Scientist: Here is a nanobody modelled against the putative Se/S carrier protein-like domain-containing protein from Clostridiaceae.

Target: MKNMPEEESYYIAVFESKNHALQTYQHLEGLNLQQFQIIATPCKIKAGCSYSIRFDALEDLDVLIRETKRVHKKIASVYYVERTNRIRSFKKIKII

Starting design: EVQLQASGGGLVQAGGSLRLSCAASGRTFNIQTMAWFRQAPGKEREFVTAISKSGGSTSYTDSVKGRFTISRDNAKNTVYLEMNSLKPEDTAVYYCATSNIRDVPDWSDEGDYFYWGQGTQVTVSS

Structure prediction before any mutation:
Amino acid sequence: MKNMPEEESYYIAVFESKNHALQTYQHLEGLNLQQFQIIATPCKIKAGCSYSIRFDALEDLDVLIRETKRVHKKIASVYYVERTNRIRSFKKIKII
Amino acid sequence: EVQLQASGGGLVQAGGSLRLSCAASGRTFNIQTMAWFRQAPGKEREFVTAISKSGGSTSYTDSVKGRFTISRDNAKNTVYLEMNSLKPEDTAVYYCATSNIRDVPDWSDEGDYFYWGQGTQVTVSS
């Protein structure tokens, strides 16, 4: 039976701490911004192993940066994630 | 913003069966993992079982494997715990819990669960 995702791409924002990610996520949830999901940070990412925020469209990065600043938190890094044939790759993205 | 209502507890003889239910309401579309924890008198709360959003993955603590079955009905936002071959050591308050976190490698850490029900008492007499 198939149903394996063949390709998947998305973004994750990694925060300085688990608490920063959680507080930012709670703020986004309170604004009903459903495009943002909280995830366990993938262990292969250099920035840490805690919580991160996932989103699927690059244009939502501007929203995330704005709302993170409003709650006085800081995004440490953002990664573009691609999964092909069950292999995930991570590419760090410059935040301007 | 998610409310959980557990039910189905009661008093049962050893070897008996019970079925617990836990209905979620509120912002349920973000729920990923649903789980059951339990707390016996004088003991710390412990993980019992959890089920993925799709229902395709489950986890059980060793002491309940083969006796307990978790299931969920996403149309009703409800998780169930079918408990068979009950033993006096299963006596506890049973709590349902949910998490919005995706891709959690270990479902047994209660710190990863955002919302908790008030619990339902299960008492197994010998």
């Amino acid at each position: 039976m198939k149903n394996m995702p063949e390709e998947e791409s998305y973004y994750i924002a990694v925060f300085e701490s688990k608490n920063h990610a959680l507080q930012t996520y709670q703020h986004l949830e309170g604004l009903n911004l459903q495009q943002f999901q909280i995830i366990a940070t993938p262990c292969k990412i250099k920035a840490g192993c805690s919580y991160s925020i996932r989103f699927d469209a690059l244009e939502d990065l501007d929203v995330l940066i704005r709302e993170t600043k409003r709650v006085h938190k800081k995004i440490a890094s953002v990664y573009y994630v691609e999964r092909t044939n069950r292999i995930r790759s991570f590419k760090k993205i410059k935040i301007i | 913003e998610v409310q959980l209502q557990a039910s189905g507890g009661g008093l049962v003889q050893a070897g008996g069966s019970l079925r617990l239910s836990c209905a979620a309401s509120g912002r349920t579309f973000n729920i990923q993992t649903m789980a059951w924890f339990r707390q016996a008198p004088g003991k710390e709360r412990e993980f019992v079982t959890a089920i993925s959003k799709s229902g395709g993955s489950t986890s059980y603590t060793d002491s309940v494997k083969g006796r307990f079955t978790i299931s969920r009905d996403n149309a009703k936002n409800t998780v169930y715990l079918e408990m068979n071959s009950l033993k006096p050591e299963d006596t506890a308050v049973y709590y349902c819990a949910t998490s919005n976190i995706r891709d959690v490698p270990d479902w047994s850490d209660e710190g990863d669960y955002f919302y908790w029900g008030q619990g339902t008492q299960v008492t197994v007499s010998s």

Numbering each chain sequentially, how does it sit?

Colleague: Mostly on CDR3. Binder Ile101 rests against target Ile38, Ile39, Ala40 and Tyr51, while binder Arg102 pairs its backbone with that strand. Binder Asn100, Asp112 and Phe114 reach the target's helical residues, and CDR1 meets target Glu29, Asn32 and Gln34. All structures and outcomes here are computed predictions, with no laboratory measurement behind them. Each design is compared with the best so far, the reference.

Scientist: Take binder aspartate 103 to phenylalanine. The aspartate only grazes target Ala40.

Colleague: That scores far below the reference, with no reliable pose. So faint a contact explains little, though a bulky ring may suit this spot less than a charge.

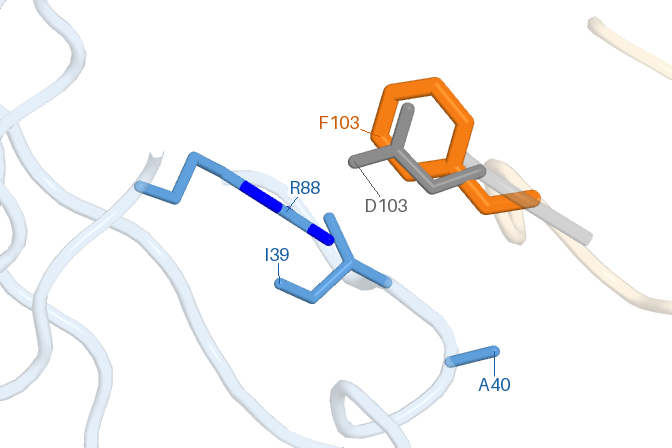
Aspartate 103 to phenylalanine near target Ile39, Ala40 and Arg88, with the old side chain gray, the new one orange and target residues blue. These views use one predicted model apiece and draw its polar contacts as dashes; some don't hold up in repeat predictions, and the text doesn't count them.

Scientist: What about binder aspartate 109 to glutamine? The aspartate has no lasting target contact.

Colleague: It scores above the reference and takes its place. Glutamine makes no lasting contact either, so the interface doesn't explain the gain.

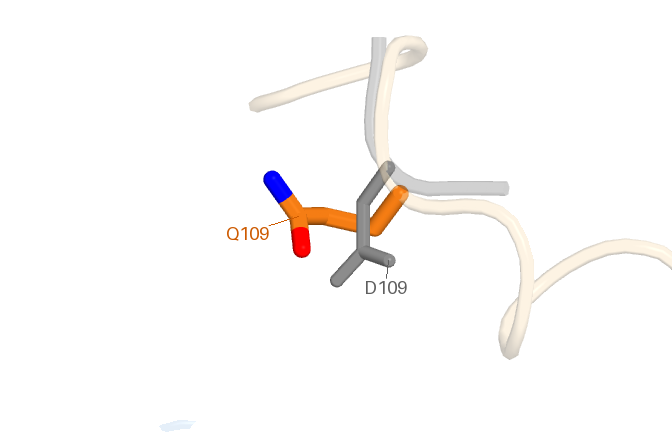
Aspartate 109 to glutamine, with no target residue near enough to draw.

Scientist: Now binder glycine 111 to threonine with aspartate 112 to proline. The glycine brushes target Tyr51; the aspartate hydrogen-bonds to it and forms a salt bridge with target Lys18.

Colleague: Together they score far below, and the placement becomes uncertain. Proline cannot supply those side-chain bonds, and both swaps restrict the backbone, so either could be responsible.

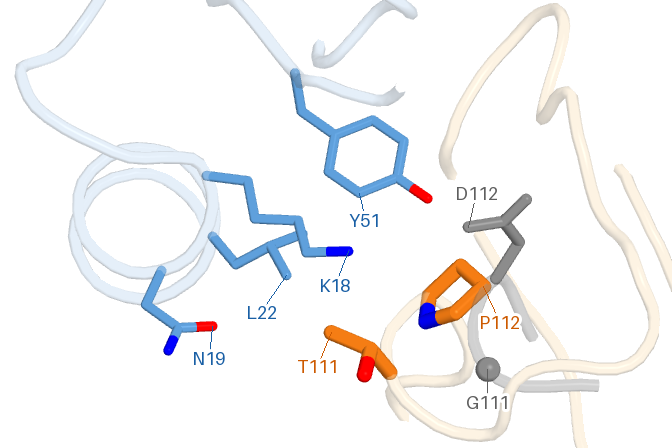
Glycine 111 to threonine and aspartate 112 to proline, with target Lys18, Asn19, Leu22 and Tyr51.

Scientist: And binder arginine 27 to isoleucine with aspartate 112 to asparagine? The arginine hydrogen-bonds to target Glu29's backbone, and the aspartate holds target Lys18 and Tyr51.

Colleague: This design scores far below too, without a dependable pose. Asparagine keeps aspartate's shape but lacks the charge for a salt bridge. That may matter, though the pair can't separate the causes.

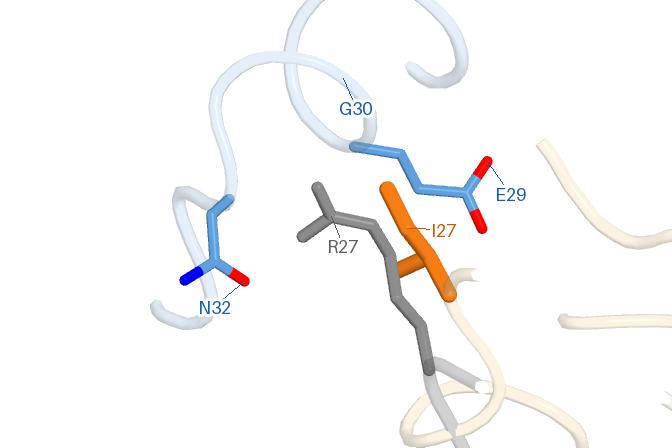
Arginine 27 to isoleucine, with target Glu29, Gly30 and Asn32.

Scientist: Binder proline 105 lightly touches target Ala40. How does proline 105 to valine fare?

Colleague: It scores far below the reference. Valine has no consistent target contact. Since proline touches so little, I suspect its ring helps shape the loop.

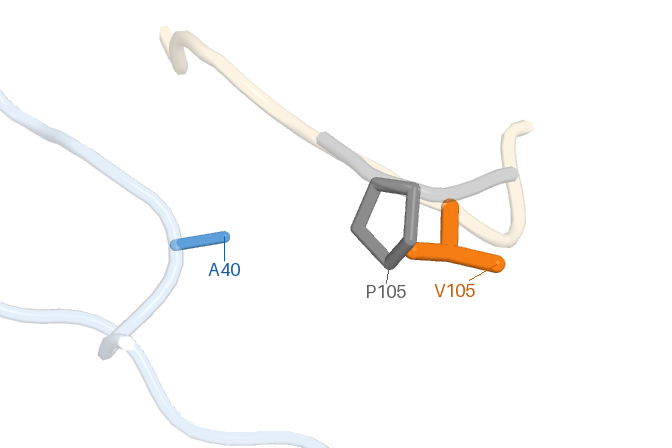
Proline 105 to valine, beside target Ala40.

Scientist: Consider binder isoleucine 101 to phenylalanine, where it nestles among target Ile38, Ile39, Ala40 and Tyr51.

Colleague: The swap scores far below, and no convincing pose emerges. The ring is hydrophobic but probably too large for that space.

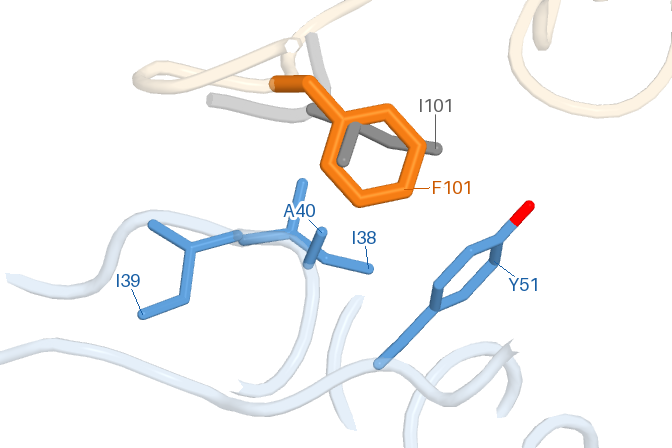
Isoleucine 101 to phenylalanine, among target Ile38, Ile39, Ala40 and Tyr51.

Scientist: And isoleucine 101 to valine, from those same contacts?

Colleague: That scores above and becomes the reference, keeping Gln109. Valine touches the same residues with one carbon fewer, so it may fit a tight space more easily.

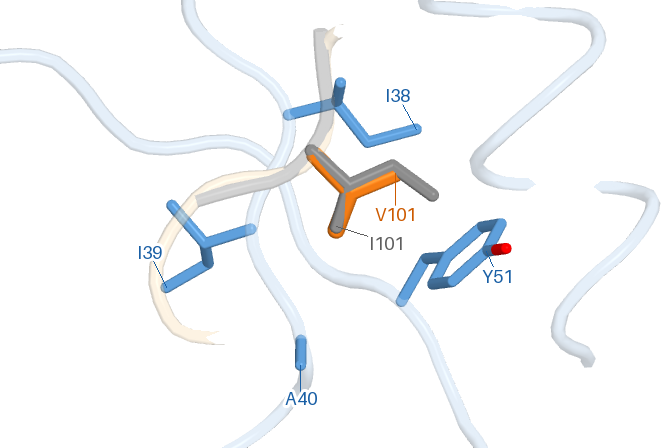
Isoleucine 101 to valine, among target Ile38, Ile39, Ala40 and Tyr51.

Scientist: Binder Phe114 lies against target Leu22, Tyr25 and Ile38. What does phenylalanine 114 to tryptophan do?

Colleague: It scores below the reference. Tryptophan keeps those partners, but binder Asn100 loses its hydrogen bond and packing with target Tyr25. The larger ring seems to disturb its neighbor.

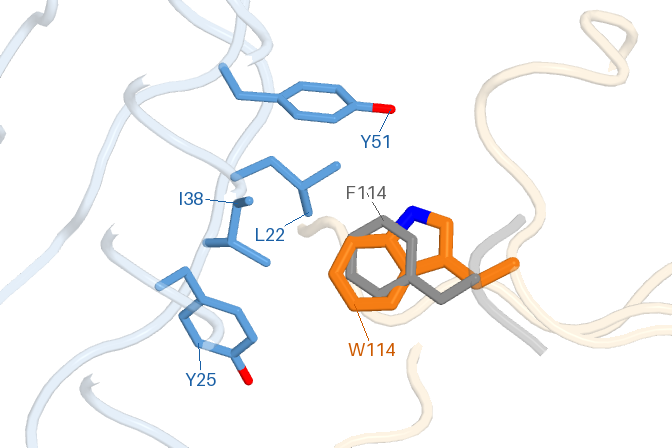
Phenylalanine 114 to tryptophan, with target Leu22, Tyr25, Ile38 and Tyr51.

Scientist: What of binder arginine 27 to threonine, given the arginine's bond to target Glu29's backbone?

Colleague: It scores about level, so the reference stays. Threonine only skims Glu29, suggesting the bond is dispensable. That points toward Asn112 in the earlier pair, although isoleucine at 27 is untested alone.

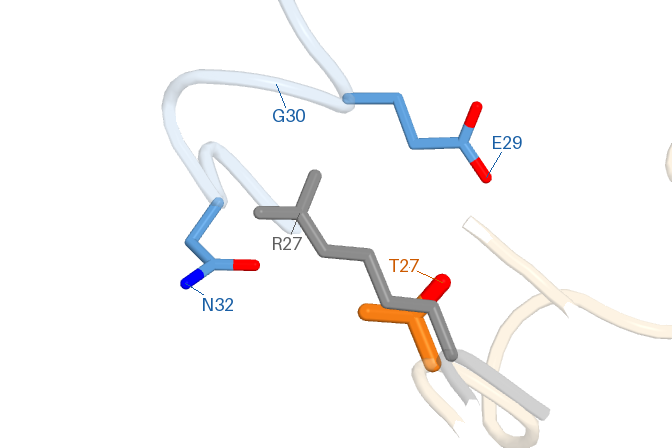
Arginine 27 to threonine, with target Glu29, Gly30 and Asn32.

Scientist: Take binder aspartate 112 to tryptophan. The aspartate bridges to target Lys18, and both bonds to and leans on target Tyr51.

Colleague: By itself, that scores far below and leaves no trustworthy pose. A large, neutral ring likely cannot replace a compact carboxylate serving both partners.

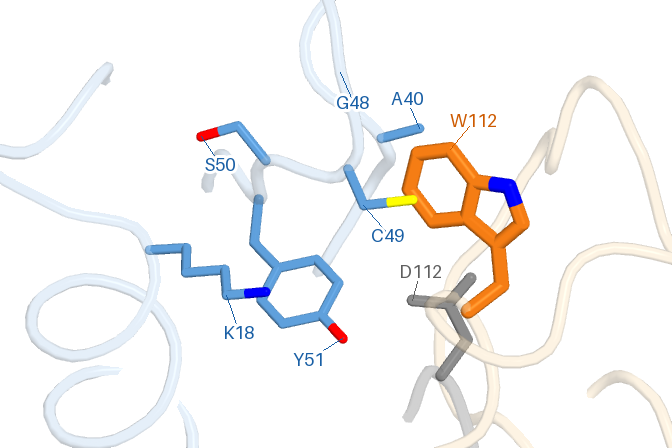
Aspartate 112 to tryptophan, with target Lys18, Ala40, Gly48, Cys49, Ser50 and Tyr51.

Scientist: How about binder arginine 102 to leucine? The arginine hydrogen-bonds to target Gln37, presses against Gln37, Ile39 and the like-charged Arg54, and pairs its backbone with Ile38 and Ala40.

Colleague: Leucine scores above the reference and is carried forward. It retains the backbone pairing and the packing on Gln37 and Ile39. Binder Asp103 gains a salt bridge with target Arg83 and binder Phe114 reaches target Tyr51, while binder Phe29 loses its packing on target Gln34. Relieving the repulsion from Arg54 plausibly outweighs the lost hydrogen bond.

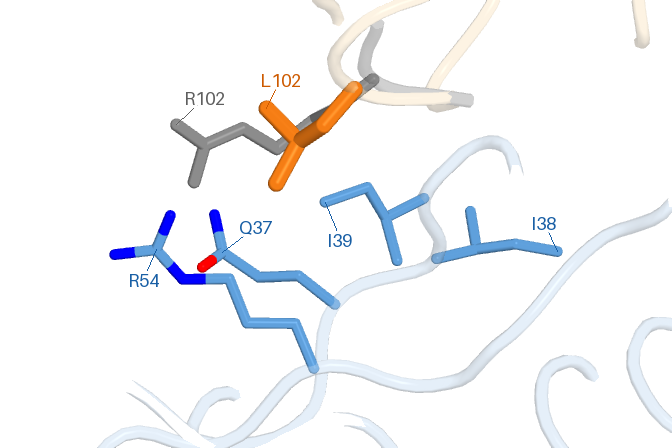
Arginine 102 to leucine, with target Gln37, Ile38, Ile39 and Arg54.

Scientist: On this reference, binder Pro105 still grazes target Ala40. What does proline 105 to valine do here?

Colleague: It scores below, by less than before. Valine again makes no lasting contact, consistent with proline supporting the loop's shape.

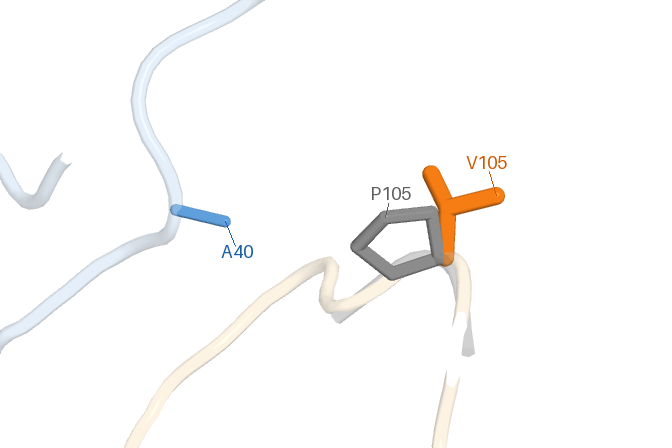
Proline 105 to valine, beside target Ala40.

Scientist: And binder valine 101 to arginine, where valine sits against target Ile38, Ile39, Ala40 and Tyr51?

Colleague: That design scores far below, with no settled pose. A long, charged side chain is presumably a poor match for a snug, nonpolar site.

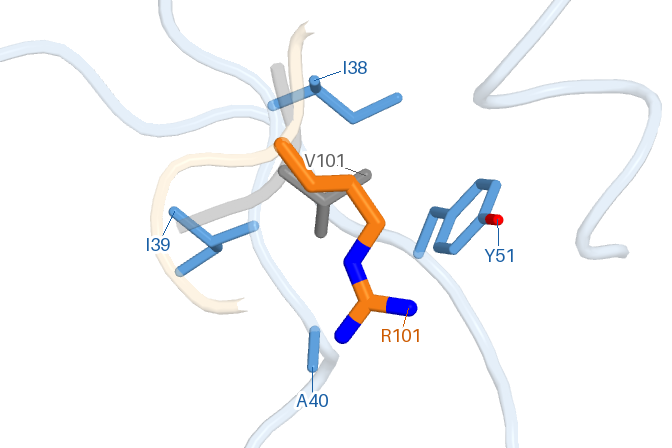
Valine 101 to arginine, among target Ile38, Ile39, Ala40 and Tyr51.

Scientist: Consider binder phenylalanine 29 to serine with valine 104 to leucine. They brush target Gln34 and Ala40, respectively.

Colleague: The pair scores above, giving a new reference. Ser29 has no stable contact, Leu104 still just brushes Ala40, and binder Phe114 stops packing on target Tyr51. The contacts don't account for the gain, and neither swap can be credited alone.

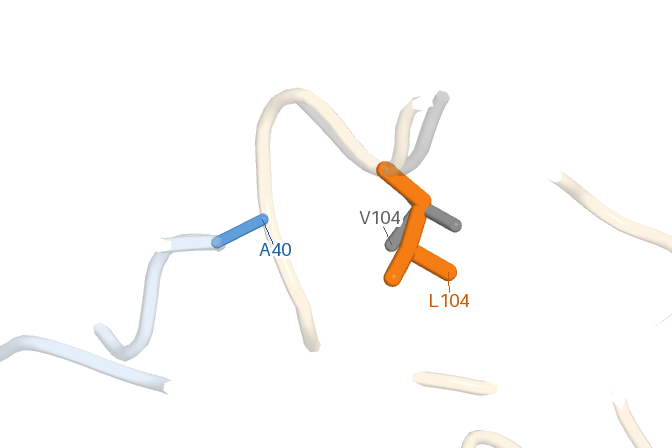
Valine 104 to leucine, beside target Ala40.

Scientist: What about binder aspartate 112 to glycine with tyrosine 115 to glycine? The aspartate bonds to target Lys18 and Tyr51, and the tyrosine grazes target Glu29.

Colleague: They score far below the reference, and the pose is unresolved. Losing Asp112 fits the other results there, though the missing tyrosine or a floppier loop could contribute.

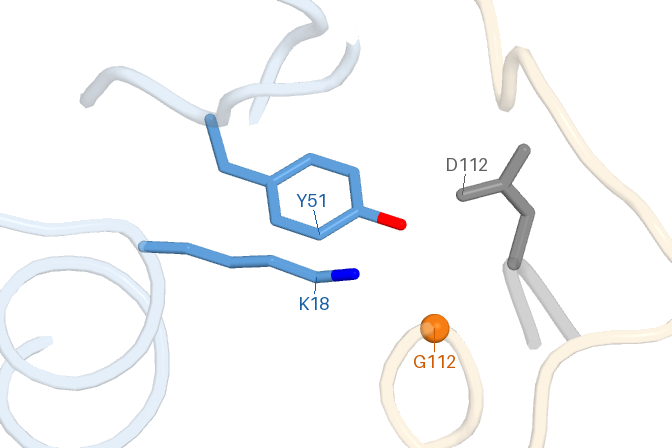
Aspartate 112 to glycine, with target Lys18 and Tyr51.

Scientist: And binder leucine 102 to valine? Leucine covers target Gln37 and Ile39, its backbone paired with Ile38 and Ala40.

Colleague: Valine scores far below. The backbone bonds and Ile39 contact survive, but the packing on Gln37 goes, as does binder Asp103's on Ile39. Valine is probably too short here.

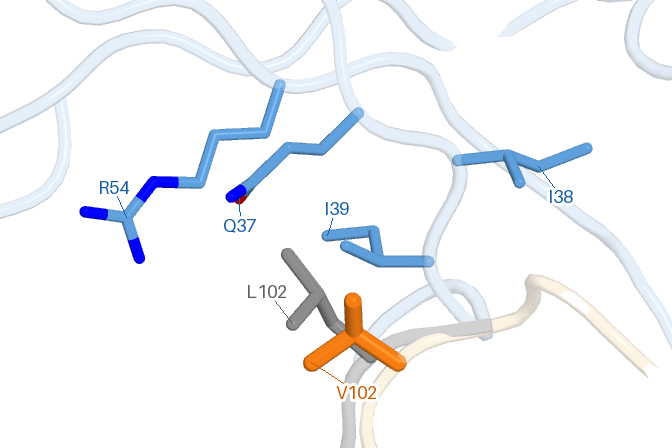
Leucine 102 to valine, with target Gln37, Ile38, Ile39 and Arg54.

Scientist: Which design is best overall?

Colleague: The one carrying Ser29, Val101, Leu102, Leu104 and Gln109. It scores far above the start, with a confidently predicted interface.

Final design: EVQLQASGGGLVQAGGSLRLSCAASGRTSNIQTMAWFRQAPGKEREFVTAISKSGGSTSYTDSVKGRFTISRDNAKNTVYLEMNSLKPEDTAVYYCATSNVLDLPDWSQEGDYFYWGQGTQVTVSS

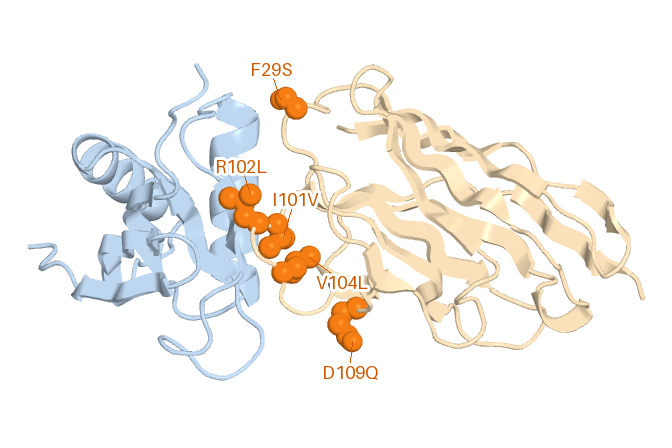
The whole final complex, target pale blue and binder pale orange, with side chains that differ from the start as orange spheres.

Scientist: So what does this target want?

Colleague: The predictions favor a CDR3 whose backbone pairs with target Ile38 and Ala40. Binder position 101 suits a small hydrophobic side chain, and 102 an uncharged one long enough to cover target Gln37 and Ile39. They favor keeping binder Asp112 for target Lys18 and Tyr51, and Asp103, which ends up bridging to target Arg83 and Arg88. Binder Phe114 suits the patch of target Leu22, Tyr25 and Ile38, leaving binder Asn100 bonded to Tyr25, and Pro105 appears to support the loop. The CDR1 contacts seem less essential. Avoid bulk or positive charge at 101, arginine or valine at 102, a larger ring at 114, and losing either of those aspartates.